The starting design is a 73-residue helical minibinder, set against the ecdysteroid-regulated 16 kDa protein-like of Staphylinoidea beetles. All structures and effects on binding described here come from a prediction model, not from laboratory tests.

Target: MNSSAYLVFAILAIAQLGFCDEVNYKDCGSAIGSVNKVSVSGCNKDMSRCILKRNTNATVDIEFVANENSNALKSVVHGVVMDVPVPFDLPNDNACSNSGIECPISSGSTYSYLATLPVLKKYPRVTVDIKWELKKDGSDFVCILIPAKLQ

Starting design: GEEDEDEAEAILQLELLQQMAEIKDEYRLTGRISKRDVRRELRDIKRIARYLSRRPRRRIERLIDKFLREVDQ

Computed backbone of the complex, before any changes:
């Protein structure tokens, strides 16, 4: 057993999580859930807007309590400018897979949803609110707005 | 590809919306742009918005019309 390899891996994992600090957000209609905390890589609560660098990936962590059971969970992201939602594609819109969540989800349980948001090189520099929804059919376990700027 | 066209449309929407946001700030906050220049810039944005699909185009057109009403007051 290589104890040194485990120690180095654990330190790197902690360092990655330490750079994914809690950010300011607004709830936009989490009707069947309750959002506890939102964290974004390279951002923190001292930032009025989270700076998302183009040609990079941002890691997003959303902690929420489910208030309903569900066998499925879909992730939908929009960039909102002047109240107009513009779709942002996710590589993986199935929040039950490779997301830190195993479905079915249970009412009363707390979950941490982990995802990658690609910030494309060809996106313009824009002041935007990132609207992130985790949905059961037409209802939102999570609806949040993260103030951001693509740079 | 169809995915490339959807991405291009999203990018165009972001560009036009950012331009509108900048015009709005310049008009409301700094006063460094005249009503005449605001109208010209918004007409240009409306012309480019014709390349968008109907739904995003109509959203942008409604924003333009709302802002023009503000400027004409």
């Amino acid at each position: 057993m290589n104890s040194s390899a485990y120690l180095v891996f654990a330190i790197l994992a902690i360092a990655q999580l330490g750079f994914c600090d809690e950010v300011n957000y607004k709830d936009c209609g989490s009707a069947i859930g309750s959002v506890n905390k939102v964290s974004v890589s390279g951002c923190n609560k001292d930032m009025s807007r989270c700076i998302l660098k183009r040609n990079t990936n941002a890691t997003v962590d959303i902690e929420f309590v489910a208030n309903e059971n569900s066998n499925a969970l879909k992730s939908v992201v929009h960039g909102v400018v002047m109240d107009v939602p513009v779709p942002f594609d996710l590589p993986n819109d199935n929040a039950c897979s490779n997301s830190g969540i195993e479905c079915p989800i249970s009412s009363g349980s707390t979950y941490s949803y982990l995802a990658t948001l690609p910030v494309l090189k060809k996106y313009p520099r824009v002041t935007v609110d990132i609207k992130w929804e985790l949905k059961k059919d037409g209802s939102d376990f999570v609806c949040i707005l993260i103030p951001a700027k693509l740079q | 590809g169809e995915e490339d066209e959807d991405e291009a449309e999203a990018i165009l929407q972001l560009e036009l919306l950012q331009q509108m946001a900048e015009i709005k700030d310049e008009y409301r906050l700094t006063g460094r742009i005249s009503k005449r220049d605001v109208r010209r810039e918004l007409r240009d944005i409306k012309r480019i918005a014709r390349y968008l699909s109907r739904r995003p185009r109509r959203r942008i057109e409604r924003l333009i019309d709302k802002f023009l009403r503000e400027v004409d007051q």

The binder lays its first helix across a largely hydrophobic surface formed by two stretches of the target, V81 to F88 and L120 to T127. At one end, binder E7 makes a salt bridge with target K122. Along the helix, I11, Q13, L14, E15, L17, M20 and A21 meet the target, and Q18 hydrogen-bonds to the backbone of target T127. From the third helix, R59 and L63 reach target P85 and V84.

Each mutant is made from the best design so far and compared with it. Mutations always refer to binder residues.

What does L14Y do? In the first helix, L14 sits against target V86, F88 and P124.

Prediction: The mutant scores about level with the starting design and is not kept. Y14 hydrogen-bonds to the backbone of target G79, V86 and P87 and reaches V81 and V126, but gives up F88, while binder E7 leaves target L120. The gains and losses may cancel.

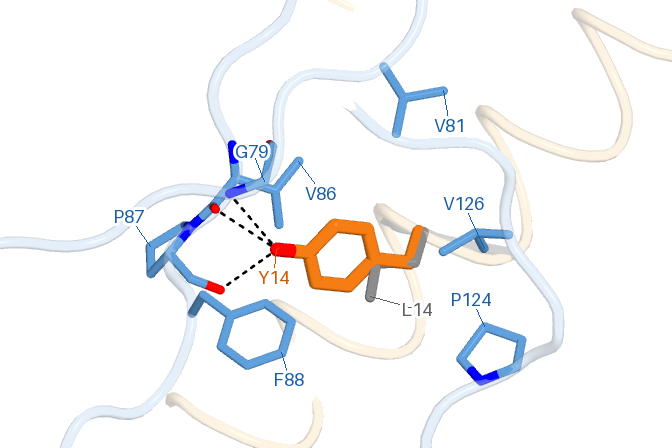
L14Y with target G79, V81, V86, P87, F88, P124 and V126, showing the old side chain in gray, the new one in orange and the target's residues in blue. Dashes in these pictures mark polar contacts in a single prediction; the text follows the consensus of the predictions, so the two can differ.

What happens with L63V, which shortens the third-helix leucine resting on target V84?

Prediction: Predicted affinity rises, and this becomes the best design so far. V63 touches target M82 instead, and binder R59 picks up V84. A smaller hydrophobic side chain may let the third helix settle more comfortably against the target.

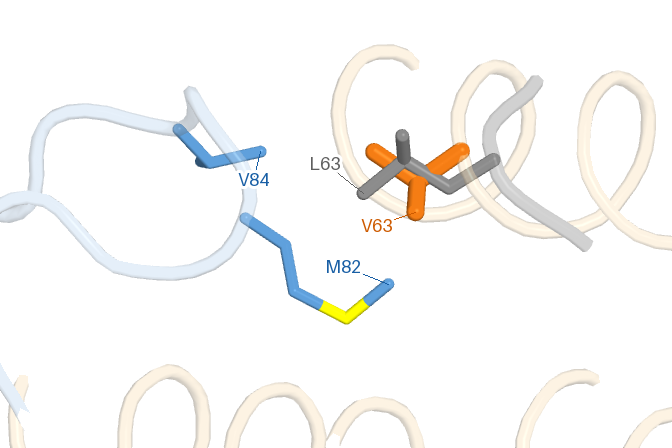
L63V beside target M82 and V84.

How does I11M+L17Y fare? I11 lies against target K122 and Y123, and L17 against V81 and V84.

Prediction: The pair is computed to be strongly unfavorable. The model cannot place the binder with confidence, so there are no new contacts to read. Tyrosine may crowd the valines, or methionine may fit less snugly than isoleucine.

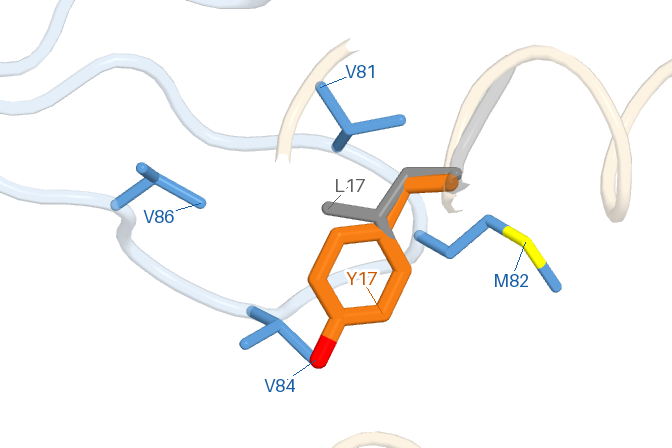
L17Y with target V81, M82, V84 and V86.

What about V63A, trimming the valine that contacts target M82 down to a methyl group?

Prediction: Predicted affinity holds roughly steady, and valine stays. A63 only grazes target M82 and V84, while binder K66 gains a salt bridge with target D83. Either the bridge compensates, or direct contact from position 63 matters little.

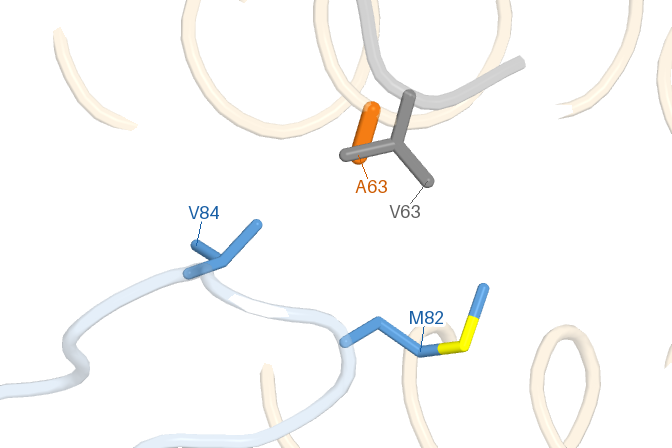
V63A near target M82 and V84.

How does the binder respond to L17K+M20W? L17 covers target V81 and V84, and M20, a helical turn along, meets M82.

Prediction: This mutant is far less likely to bind, by the model, and has no reliable docked position. Putting a charge against valines is probably costly, though the bulky tryptophan could also be responsible.

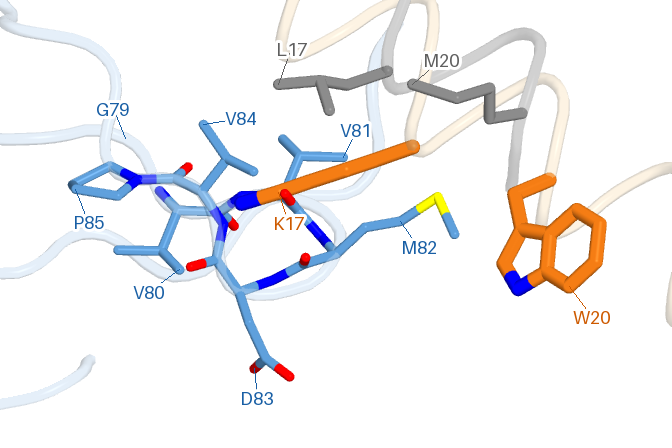
L17K+M20W laid onto the earlier design's pose, with target residues G79 through P85.

What comes of L17M+A21F? The leucine contacts target V81 and V84, and the small A21 faces M82.

Prediction: It scores far below the best design so far. M17 keeps both valines and adds target M82, while F21 touches M82 and T127. The extra contacts do not explain the drop, and this pair alone cannot show which mutation is responsible.

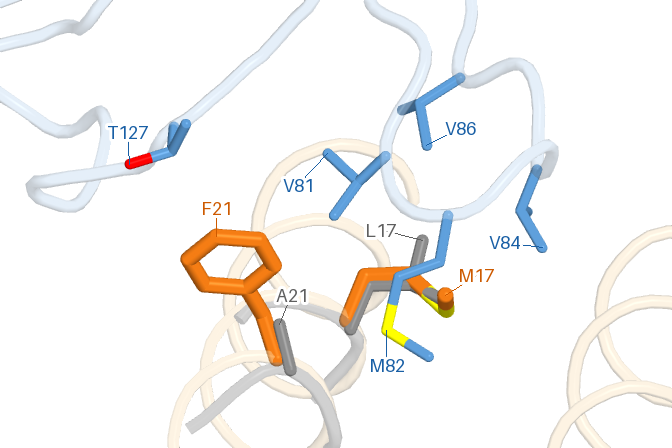
L17M+A21F with target V81, M82, V84, V86 and T127.

Where does E15L+A21G land? In the first helix, E15 leans on target P124 and A21 on M82.

Prediction: Predicted affinity falls. L15 still meets P124, but G21 hardly reaches M82. Binder L17 gains M82, and Q18 moves its hydrogen bond from the backbone of target T127 to that of R125. Glycine may loosen the helix, although E15L could share the blame.

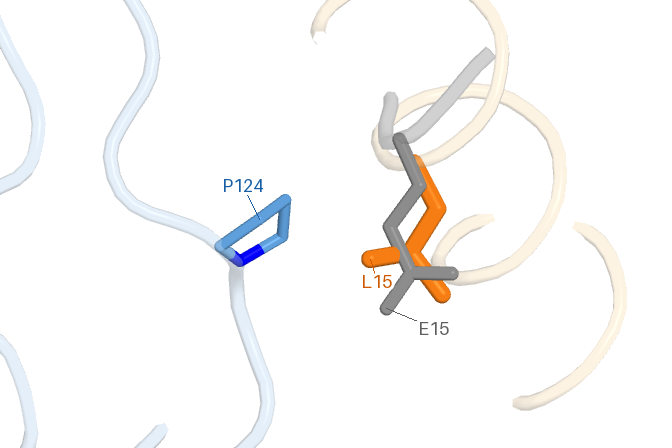
E15L next to target P124.

What is the effect of V63M, a longer, flexible side chain in place of the valine touching target M82?

Prediction: The mutation is computed to be unfavorable. M63 spans target M82 and V84, binder K24 reaches M82, and E7 regains its salt bridge with target K122. Even so, methionine joins leucine in trailing valine, which suggests that a short side chain suits this position.

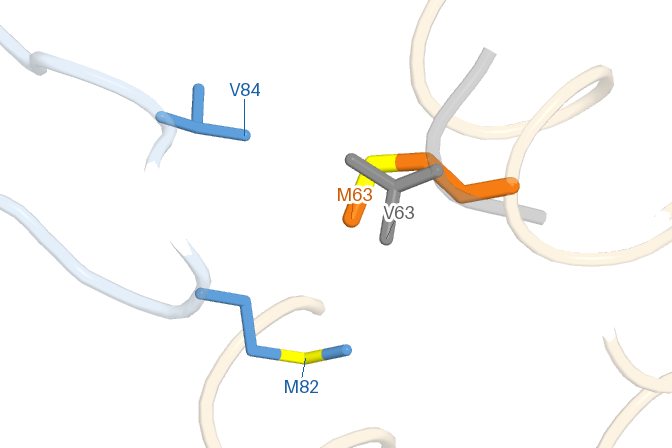
V63M beside target M82 and V84.

What if L14V+M20D is introduced? L14 nestles among target V86, F88 and P124, and M20 lies along M82.

Prediction: Predicted affinity falls sharply, and the model finds no convincing complex. Valine may be too short to fill the leucine's space, and aspartate brings a charge to a greasy contact. Either could be enough.

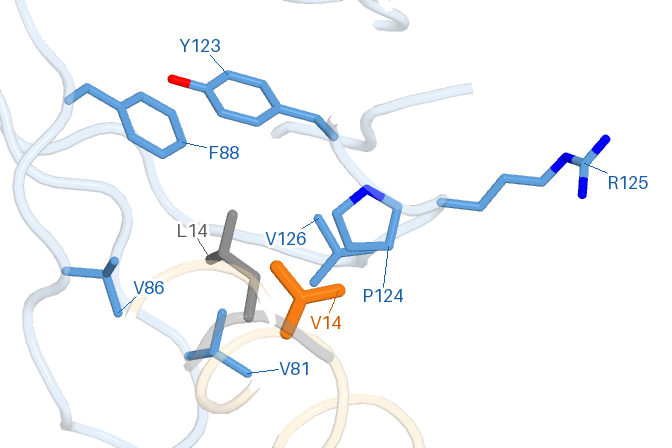
L14V laid onto the earlier design's pose, with target V81, V86, F88 and Y123 through V126.

How about M20P, placing proline where the first helix meets target M82?

Prediction: The mutant is much less likely to bind, by the model. P20 still touches M82 and binder V63 gains target V84, but Q18 switches its hydrogen bond from target T127 to R125. Proline lacks the backbone NH that a helix relies on, so it probably distorts this stretch.

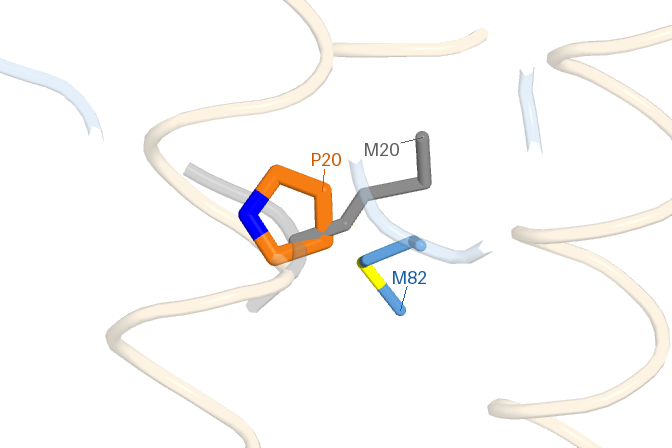
M20P next to target M82.

What follows from E7D+E15L? In the best design so far, E7 touches target L120 and E15 touches P124.

Prediction: The pair scores below that design. D7 trades L120 for a salt bridge with target K122, but also sits near the negatively charged target D89, which may repel it. L15 keeps P124. Both mutants carrying E15L have lost ground, yet neither isolates its effect.

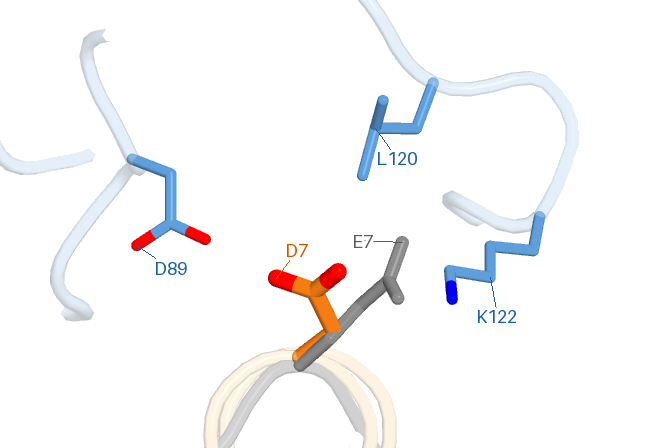
E7D with target D89, L120 and K122.

How does L17V compare? It removes one carbon from the side chain that sits on target V81 and V84.

Prediction: The change is computed to be unfavorable. V17 retains both partners, but binder Q18 loses its hydrogen bond to target T127, and R59 loses target V84. The binder may have to shift for the shorter side chain to reach.

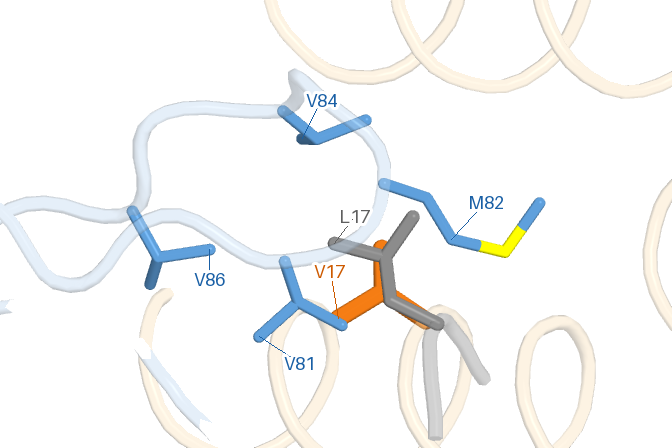
L17V with target V81, M82, V84 and V86.

What does the model make of I11A+L14I? I11 contacts target K122 and Y123, and L14 contacts V86, F88 and P124.

Prediction: Predicted affinity drops steeply, leaving no trustworthy binding geometry. Alanine removes hydrophobic surface, while isoleucine branches closer to the backbone than leucine and may fit differently. Their contributions cannot be separated.

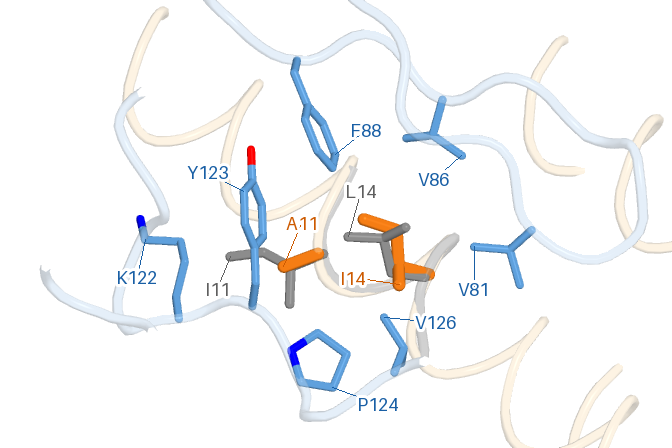
I11A+L14I with target V81, V86, F88, K122, Y123, P124 and V126.

And I11V+L17A? This shortens both the isoleucine against target K122 and Y123 and the leucine against V81 and V84.

Prediction: The mutant scores far below the best design so far, and its placement is uncertain. Since valine at position 17 already costs something, alanine plausibly costs more, but I11V may contribute too.

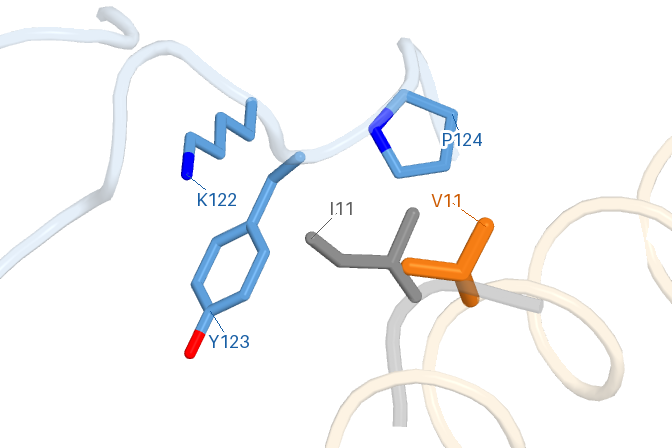
I11V laid onto the earlier design's pose, with target K122, Y123 and P124.

What happens when L14W puts tryptophan among the leucine's partners, target V86, F88 and P124?

Prediction: The mutation is computed to be highly unfavorable. W14 keeps those partners, adds target Y123 and hydrogen-bonds to the backbone of G79, while binder E7 swaps target L120 for a salt bridge with K122. The contacts do not account for the loss. Perhaps a site that tolerates tyrosine's single ring is strained by fused rings.

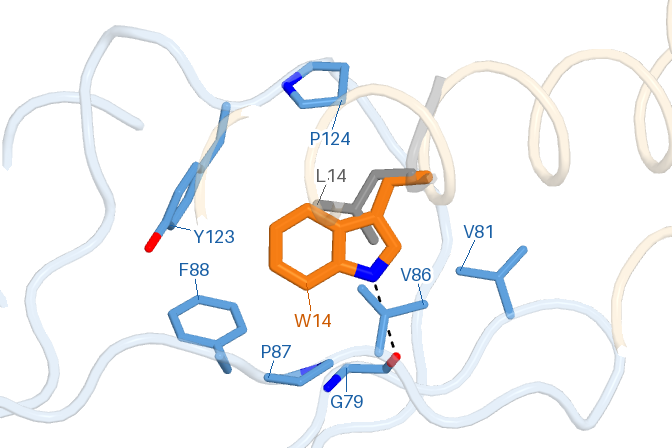
L14W with target G79, V81, V86, P87, F88, Y123 and P124.

How does M20Y do, with an aromatic ring replacing the methionine against target M82?

Prediction: By the model, it is less likely to bind. Y20 maintains the contact, binder K24 also reaches M82, and V63 gains target V84, but Q18 loses its bond to target T127. The rigid ring may nudge the helix out of position.

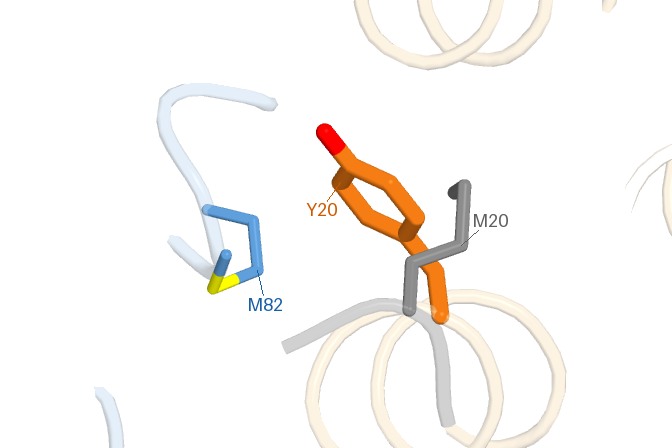
M20Y next to target M82.

What does L17M do by itself, replacing the leucine on target V81 and V84?

Prediction: Predicted affinity falls a long way. M17 keeps both valines and adds target M82, so missing contacts are not the explanation. Together with L17V, this suggests that leucine's particular length and branching matter. It also shows that L17M is enough for a large drop without A21F.

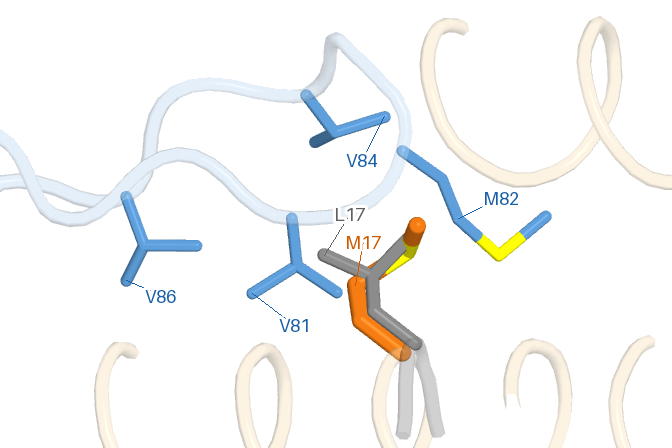
L17M with target V81, M82, V84 and V86.

What about Q13M+K24H? Both lie in the first helix, where Q13 rests on target V86 and K24 only brushes M82.

Prediction: The pair is computed to be favorable and becomes the best design so far. M13 stays on V86, and H24 remains at the fringe of M82. Nonpolar methionine may suit a valine neighbor better than glutamine does, but the partners are unchanged and neither mutation can be credited alone.

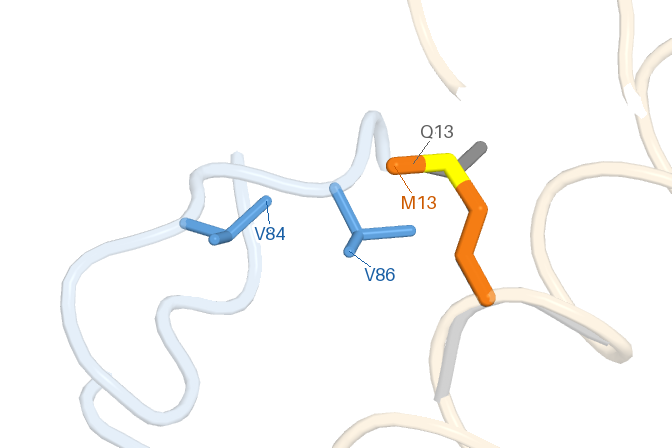
Q13M with target V84 and V86.

What does R55Y change? R55 sits in the third helix and has no consistent contact with the target.

Prediction: The model rates binding as about equally likely, and the mutation is not kept. Y55 makes no lasting contact either, which probably explains why the swap matters so little.

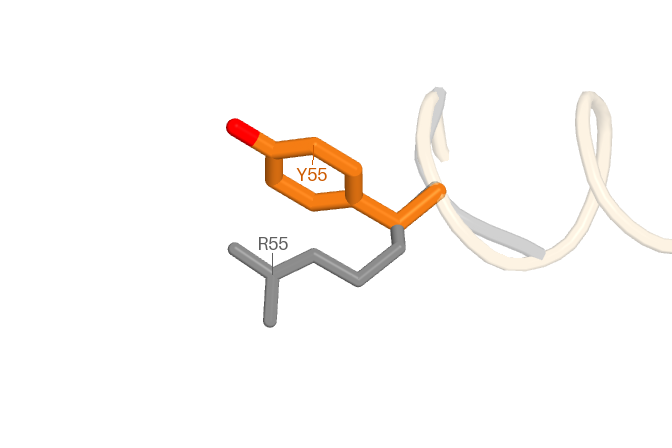
R55Y, with no target residue close enough to be drawn.

The best design overall carries Q13M+K24H+L63V. It scores far above the starting design, and its interface is predicted with confidence.

Final design: GEEDEDEAEAILMLELLQQMAEIHDEYRLTGRISKRDVRRELRDIKRIARYLSRRPRRRIERVIDKFLREVDQ

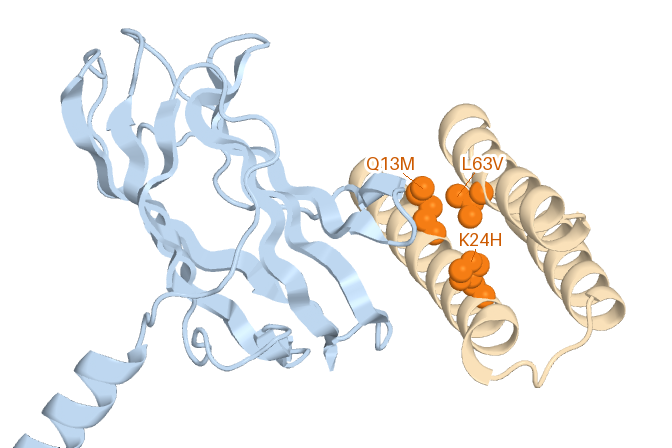
The whole final complex, with the target in pale blue, the binder in pale orange and the side chains that differ from the start as orange spheres.

For this target, the predictions favor a well-formed helix with closely fitted hydrophobic side chains. Binder position 17 wants leucine against target V81 and V84, as even valine and methionine score lower. Position 14 takes leucine against target V86, F88, Y123 and P124, with tyrosine tolerated and tryptophan strongly disfavored. At position 20, methionine suits target M82 better than tyrosine or proline. Binder I11, E15 and A21 are worth retaining, though they were only changed in pairs.

The model also favors M13 together with H24, and a short side chain, valine or alanine, at position 63. Binder Q18's hydrogen bond to the backbone of target T127 looks worth preserving, since every mutant seen to lose it scores lower. Avoid helix-breaking residues in the first helix, be wary of charges against the hydrophobic patch, and do not add bulk just to gain contacts: on this surface, predicted binding appears to depend more on fit.